The site on this ABM domain-containing protein from Mycoplasmopsis poses a problem of mixed chemistry: its helices display leucines and aromatic rings among glutamates and lysines. A binder has to cover the greasy patches while accommodating the charges beside them. Structures and binding effects here all come from a model, and experiments might show something different.

The target sequence: MIYAIFRKVKIKLESKSIFEKTVSLWIDEVKKEEYNLSFDGYWVNDNTFIFMERWSTLEKYKKFAKKEEVILQWKSLAKYFSEEIKTYEGNTIC

The starting nanobody: QVQLQESGGGLVQAGGSLRLSCAASGNLSSISLVGWYRQAPGKEREFVAAIAFDGFTNYADSVKGRFTISRDNAKNTVYLQMNSLKPEDTAVYYCASSLRRYWGQGTQVTVSS

Predicted starting complex, target first:
């Protein structure tokens, strides 16, 4: 079993360019983490962006997520959201 | 691989100011986050401040209002402006990037009363 995280965000249209640059650098950094199995981001329409993360375990994800730099990055990205982020997470059944 | 080098440390009296620099050997504009950390004798290394690519910042509670982190991507440098220094700020200061994968060698800051 692995730990999976799905996040759905609406992005302010005026911030789309800076959001793409900022999030691309973030995704590249996180993908270098030993216990990150994957991290993908994609647009599903003009203003809706999806994050998909897979981590080896919940515990490894929690250790990562509590780092001050990680908390900072999500606060920085939140400036670009037009609505509250929607997050769904859990252990995979396979 | 990014190499980091700190400078600007030294001896200063309480109430004084110092500006630390963290020079990156690689392209700073391709780095999401840079942080400053410090380690006093006999203590664990602790978070001081971090700055994201878009300039958003976060600070440890003990330095808020006194320290300012900034980044200049054109000069490949991150700065830590330290004002109103106190003896408890005495430590070796380190910069780190890539979620603490790359560290500088450290620079000593000593604040005398």
């Amino acid at each position: 079993m692995i730990y999976a995280i799905f996040r759905k965000v609406k992005i302010k249209l005026e911030s789309k360019s800076i959001f793409e640059k900022t999030v691309s650098l973030w995704i590249d950094e996180v993908k270098k983490e030993e216990y990150n199995l994957s991290f993908d981001g994609y647009w599903v329409n003009d203003n809706t962006f999806i994050f998909m993360e897979r981590w080896s375990t919940l515990e490894k994800y929690k250790k990562f997520a509590k780092k001050e730099e990680v908390i900072l990055q999500w606060k920085s990205l939140a400036k670009y959201f037009s609505e509250e982020i929607k997050t769904y997470e859990g252990n995979t059944i396979c | 691989q990014v190499q980091l080098q700190e400078s600007g440390g030294g001896l200063v009296q309480a109430g004084g100011s110092l500006r630390l620099s963290c020079a990156a050997s690689g392209n700073l504009s391709s780095i999401s986050l840079v942080g400053w950390y410090r380690q006093a004798p006999g203590k664990e290394r602790e978070f001081v401040a971090a700055i994201a690519f878009d300039g958003f910042t976060n600070y440890a509670d003990s330095v808020k209002g006194r320290f300012t982190i900034s980044r200049d991507n054109a000069k490949n440098t991150v700065y830590l402006q330290m004002n109103s220094l106190k003896p408890e700020d005495t430590a070796v200061y380190y910069c780190a990037s890539s979620l603490r994968r790359y560290w500088g060698q450290g620079t000593q800051v000593t604040v005398s009363s």

Residues are numbered sequentially along each chain, without an antibody scheme. Each design is compared with the template, the best design so far.

Would S30F, T57E and L99F together be predicted to weaken binding? Yes. In the binder's CDR3, Phe99 keeps leucine's contacts with target Trp26, Glu29, Glu33 and Phe64, adding Val30, Val70 and a backbone hydrogen bond to Lys67. The other mutated positions hardly engage, and binder Ser32 loses its hydrogen bond to target Gln73. No single mutation can be blamed.

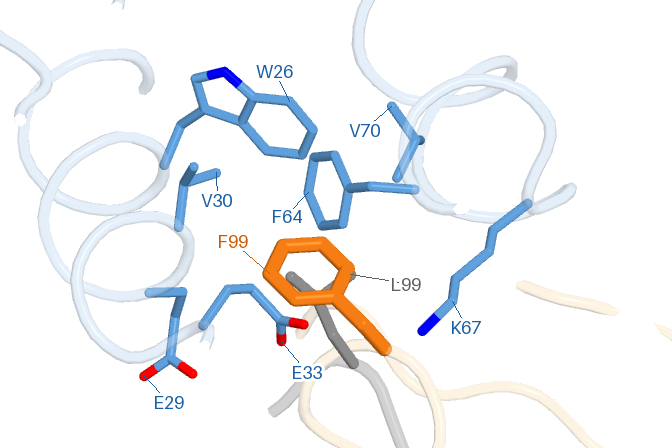
L99F, with the old side chain gray, the new one orange, and target residues including Trp26, Val30 and Phe64 blue. Throughout, dashed lines are the polar contacts of just the one model drawn; the text goes by what most predictions agree on, which may be fewer bonds.

How does predicted affinity respond to R100H? It falls. The binder's Arg100, in CDR3, forms salt bridges with target Glu68 and Glu69, whereas histidine manages only packing and a hydrogen bond with Glu69. A shorter, mostly neutral side chain probably suits this acidic pair less well.

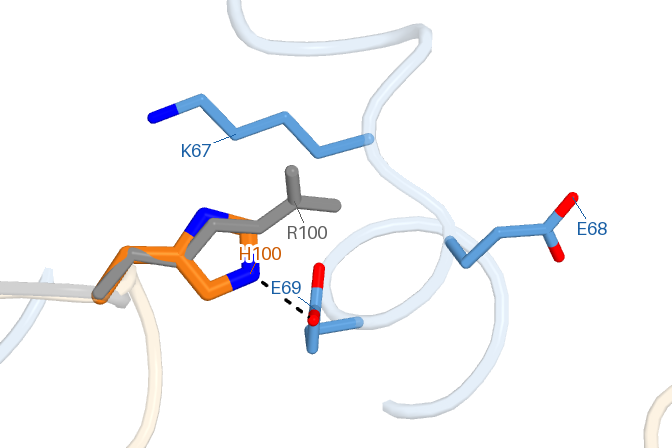
R100H beside target Lys67, Glu68 and Glu69.

Is S29K a predicted upgrade or downgrade? Neither. Serine at this CDR1 position only grazes target Lys21 and Leu25, and lysine finds no lasting partner. Contacts shift elsewhere, to no net effect.

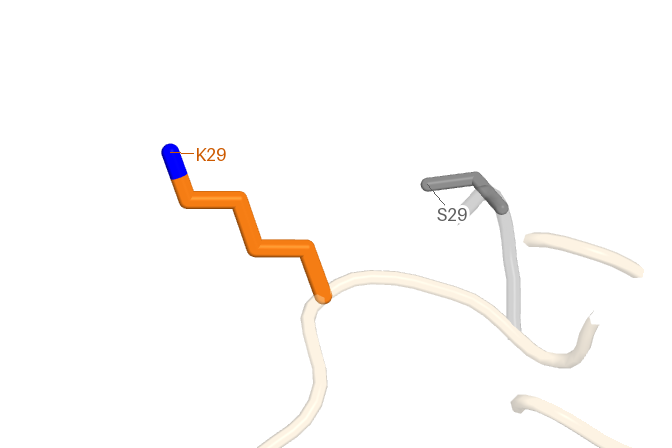
S29K, with the old binder laid onto the new pose and no target residue close enough to draw.

Would S29E, S32A and F56Y be expected to bind less well than the template? No, better, and this design becomes the template. In CDR1, the binder's Glu29 just brushes target Leu25; Ala32 still packs against Leu25 but gives up serine's contact with target Glu29 and hydrogen bond to Gln73. In CDR2, Tyr56 lies along target Leu72, Lys75, Ser76 and Lys79, as phenylalanine does. The contacts do not reveal the source of the gain.

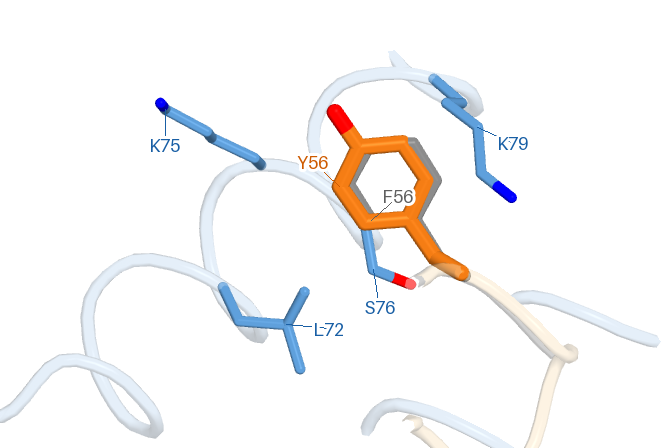
F56Y against target Leu72, Lys75, Ser76 and Lys79.

What does S98F do to predicted affinity? It lowers it sharply. The binder's Ser98, in CDR3, hydrogen-bonds to target Glu29; phenylalanine instead presses against Glu69 and Val70. Binder Arg100 loses its salt bridge to Glu68 and its packing on Glu69, suggesting that the ring crowds a useful neighbor.

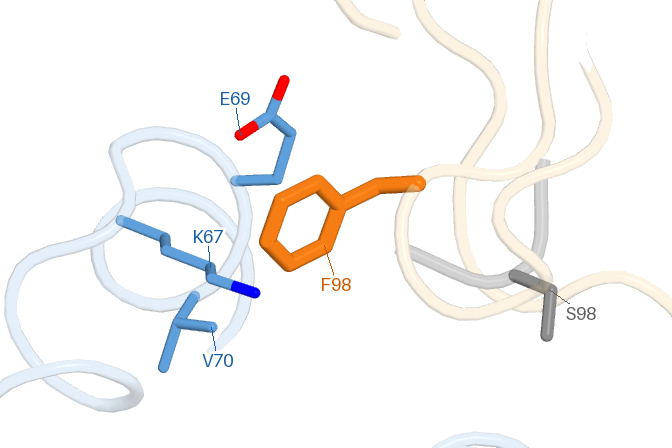
S98F near target Lys67, Glu69 and Val70, with the old binder laid onto the new pose.

Does the reversal Y56F count as an upgrade or a downgrade? It is a sideways move in the model, so tyrosine stays. Both rings cover the same stretch of target helix. The hydroxyl appears dispensable, which points to the CDR1 mutations as the likelier source of the earlier gain.

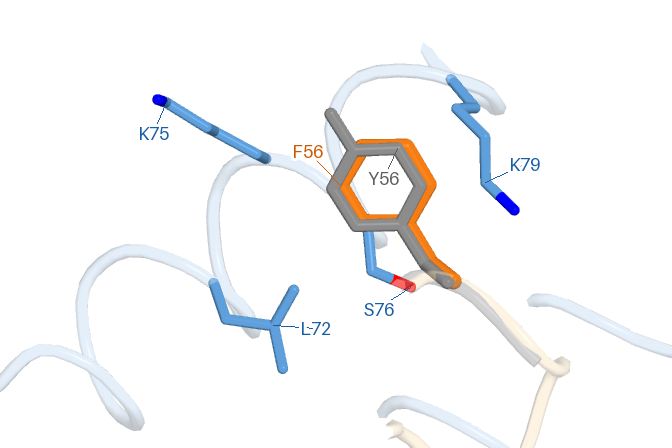
Y56F against target Leu72, Lys75, Ser76 and Lys79.

Is I51T predicted to loosen binding? Yes. Either residue at this CDR2 position scarcely reaches target Leu72, but packing shifts elsewhere: binder Ala32 leaves target Leu25, and binder Leu33 and Tyr37 stop packing against Glu69. Isoleucine may support the loops from within.

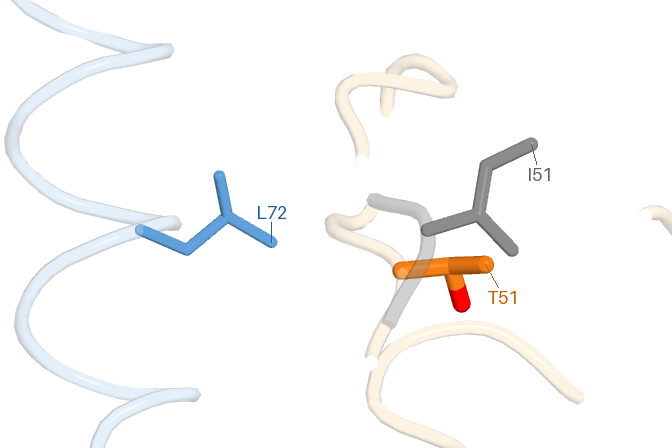
I51T near target Leu72.

Which way does predicted affinity move with L99T? Down. Threonine hydrogen-bonds to target Glu29 but abandons leucine's contacts with Trp26, Glu33 and Phe64. Binder Arg100 and Arg101 each lose a salt bridge too. The new polar bonds apparently cannot repay these losses.

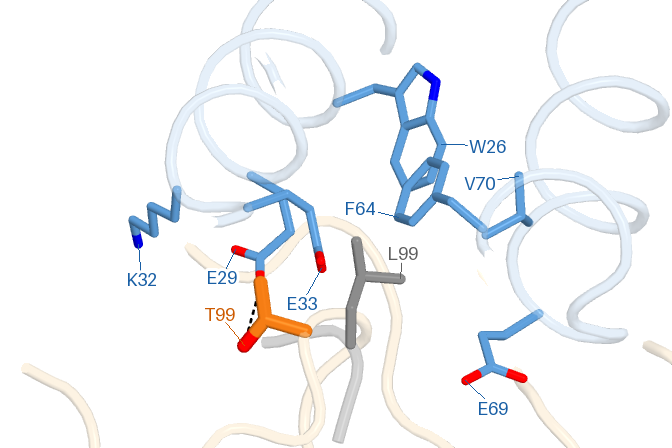
L99T among target residues including Trp26, Glu29, Glu33 and Phe64.

For modelled binding, is Y56R a step up or down? A step down. Arginine keeps tyrosine's contacts with target Ser76 and Lys79 but loses Leu72 and Lys75. It probably covers the helix less well, and it brings a positive charge near two lysines.

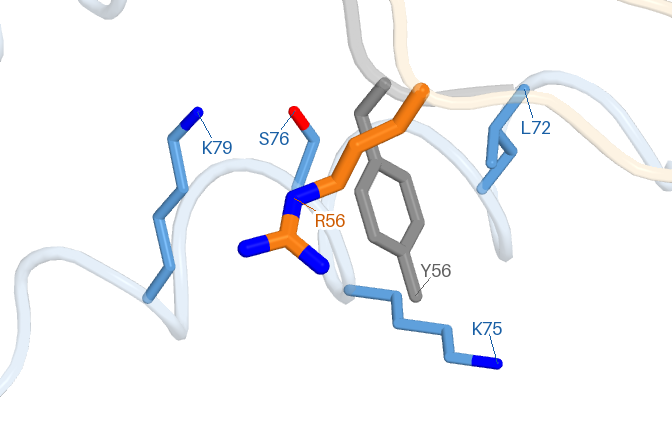
Y56R beside target Leu72, Lys75, Ser76 and Lys79.

Would D54L be expected to weaken the complex? Yes. The binder's Asp54, in CDR2, hydrogen-bonds to target Ser76 and Tyr80 and pairs with Lys79. Leucine packs against Ile18 and Tyr80 but can make none of those polar bonds, which likely explains the decline.

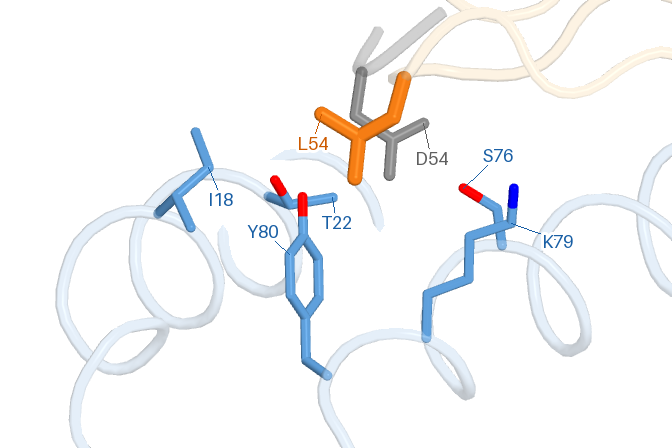
D54L near target Ile18, Ser76, Lys79 and Tyr80.

What happens to predicted affinity with L33I? It rises, and the mutation joins the template. Leucine at this CDR1 position packs only against target Glu69, while isoleucine also reaches Trp26 and Gln73. Binder Ala32 gains a backbone hydrogen bond to target Glu29, although Ser98 and Arg101 lose bonds to it. Branching nearer the backbone may seat the loop better.

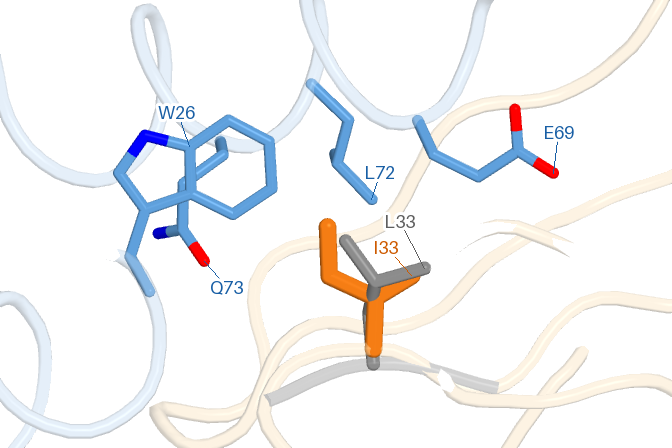
L33I among target Trp26, Glu69, Leu72 and Gln73.

Are S30N, F53V and D54N together an upgrade or a downgrade? Neither, by prediction, so the template stands. Binder position 30 stays peripheral. In CDR2, Val53 keeps only target Leu25, where phenylalanine also covers Ile18, Lys21 and Thr22. Asn54 loses the salt bridge to Lys79 but still hydrogen-bonds to Tyr80 and the backbone of Ser76. Those bonds may matter more than the charge, though the accompanying mutations leave this uncertain.

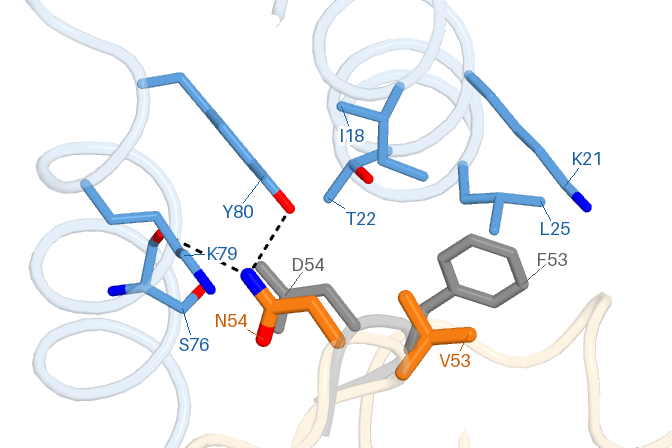
D54N and F53V near target residues including Leu25, Ser76, Lys79 and Tyr80.

Would I31L bind less well in the model? No, about as well, and it is not kept. Both side chains at this CDR1 position only skim target Leu25 and Glu29, so the change in branching probably has little to act on.

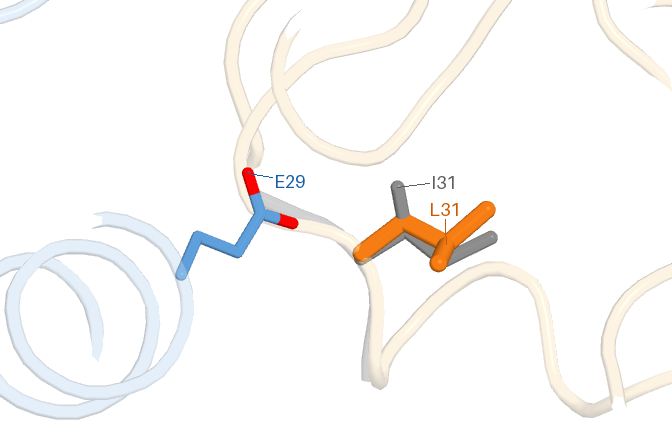
I31L near target Glu29.

How does predicted affinity fare with E29W, Y56Q and S98T? It drops steeply. The binder's Trp29 gains packing against target Lys21, and Thr98 against target Trp26 and Glu29. Gln56, however, loses the ring's contacts with Leu72 and Lys75. That echoes Y56R, but the blame cannot be divided among the mutations.

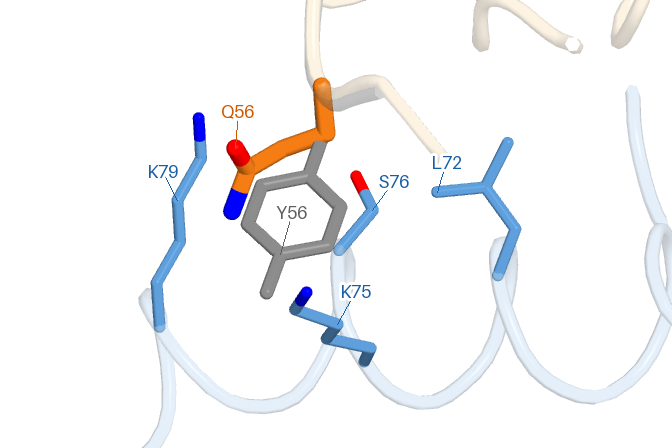
Y56Q beside target Leu72, Lys75, Ser76 and Lys79.

Is A32G a computed gain or loss? A loss. The binder's Ala32 packs against target Leu25 and Glu29 and bonds to the latter through its backbone; glycine holds no stable contact. Removing the methyl group probably both uncovers this patch and loosens CDR1.

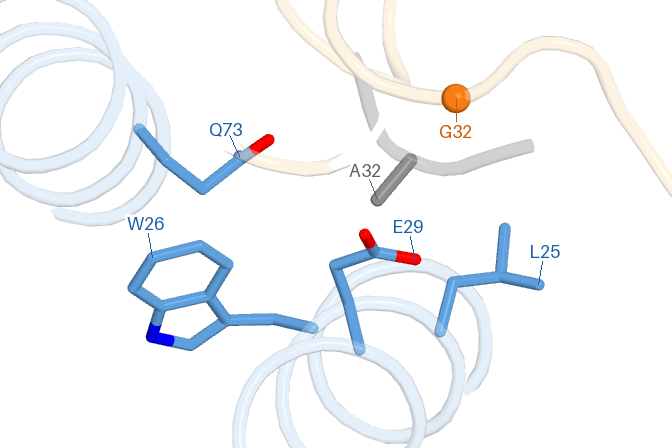
A32G near target Leu25, Trp26, Glu29 and Gln73.

Would I51L, D54E and N58Q be predicted to bind less well? Yes, far less well. Binder positions 51 and 58 keep their respective light and close contacts with target Leu72. Glu54 hydrogen-bonds to Thr22 and Tyr80 but loses aspartate's links to Ile18, Ser76 and Lys79. The longer acid may overshoot its partners, although this design does not isolate it.

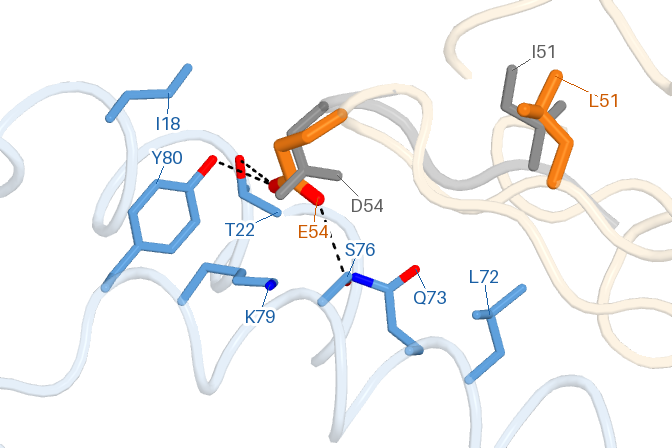
D54E and I51L near target residues including Thr22, Leu72, Lys79 and Tyr80.

How does N58G change predicted affinity? It raises it, giving a new template. The binder's Asn58, in CDR2, packs against target Leu72, which glycine hardly reaches, and contact with target Trp26 passes from binder Ile33 to Ala32. These changes offer no clear explanation; glycine may simply let the backbone settle.

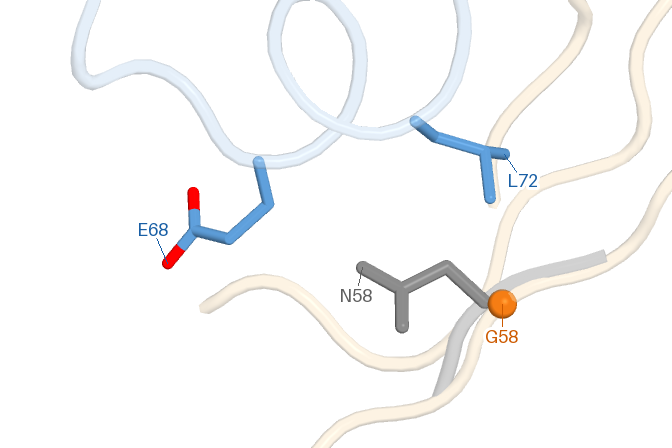
N58G near target Glu68 and Leu72.

Is Y56W an upgrade or a downgrade in the prediction? A large downgrade. Tryptophan touches the same target residues as tyrosine, yet binder Ala32 loses its packing and backbone bond with target Glu29, while Ser98 and Arg101 regain bonds there. The larger ring may nudge the whole binder out of position.

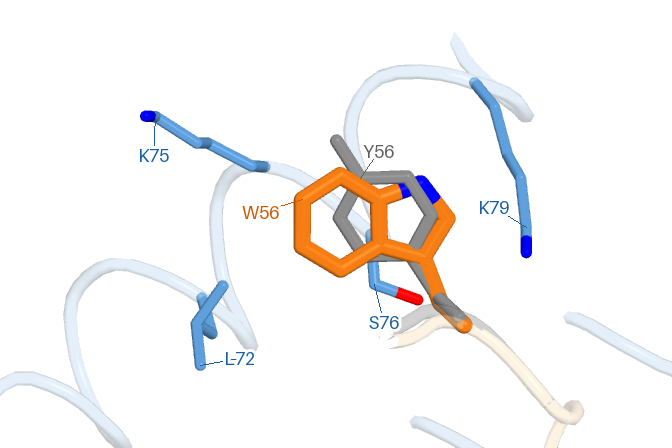
Y56W against target Leu72, Lys75, Ser76 and Lys79.

The best design overall carries S29E, S32A, L33I, F56Y and N58G. It is predicted to bind far better than the starting nanobody, with a confidently modelled interface.

Its sequence: QVQLQESGGGLVQAGGSLRLSCAASGNLESIAIVGWYRQAPGKEREFVAAIAFDGYTGYADSVKGRFTISRDNAKNTVYLQMNSLKPEDTAVYYCASSLRRYWGQGTQVTVSS

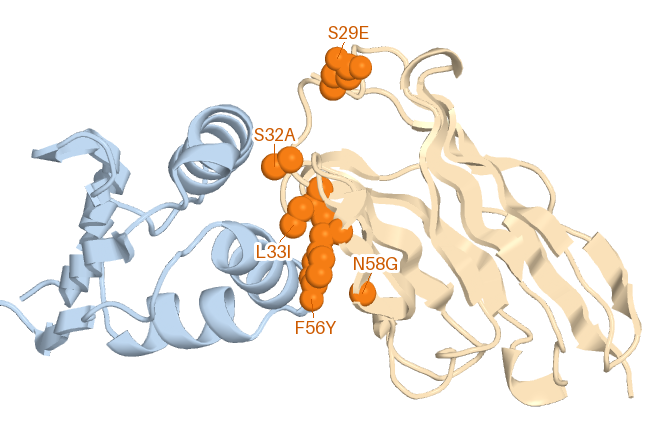
The final complex, with the target pale blue, the binder pale orange, and side chains that differ from the start as orange spheres.

For this target, the predictions favor closely sized nonpolar side chains flanked by well-placed polar ones. On the binder, that means alanine at 32 against target Leu25, Trp26 and Glu29, isoleucine at 33 against Glu69 and Gln73, and leucine at 99 against Trp26, Val30 and Phe64. Position 56 suits tyrosine or phenylalanine along the Leu72 helix, with glycine nearby at 58 and isoleucine retained at 51. Position 54 suits a short hydrogen-bonding side chain, such as aspartate, facing Ser76 and Tyr80. Arginine at 100 pairs with target Glu68 and Glu69, while binder Tyr37, Phe47 and Arg101 contribute contacts that no mutation tests directly.

The predictions disfavor a bulky ring at 98, tryptophan or arginine at 56, leucine at 54, glycine at 32, threonine at 51 or 99, and histidine at 100.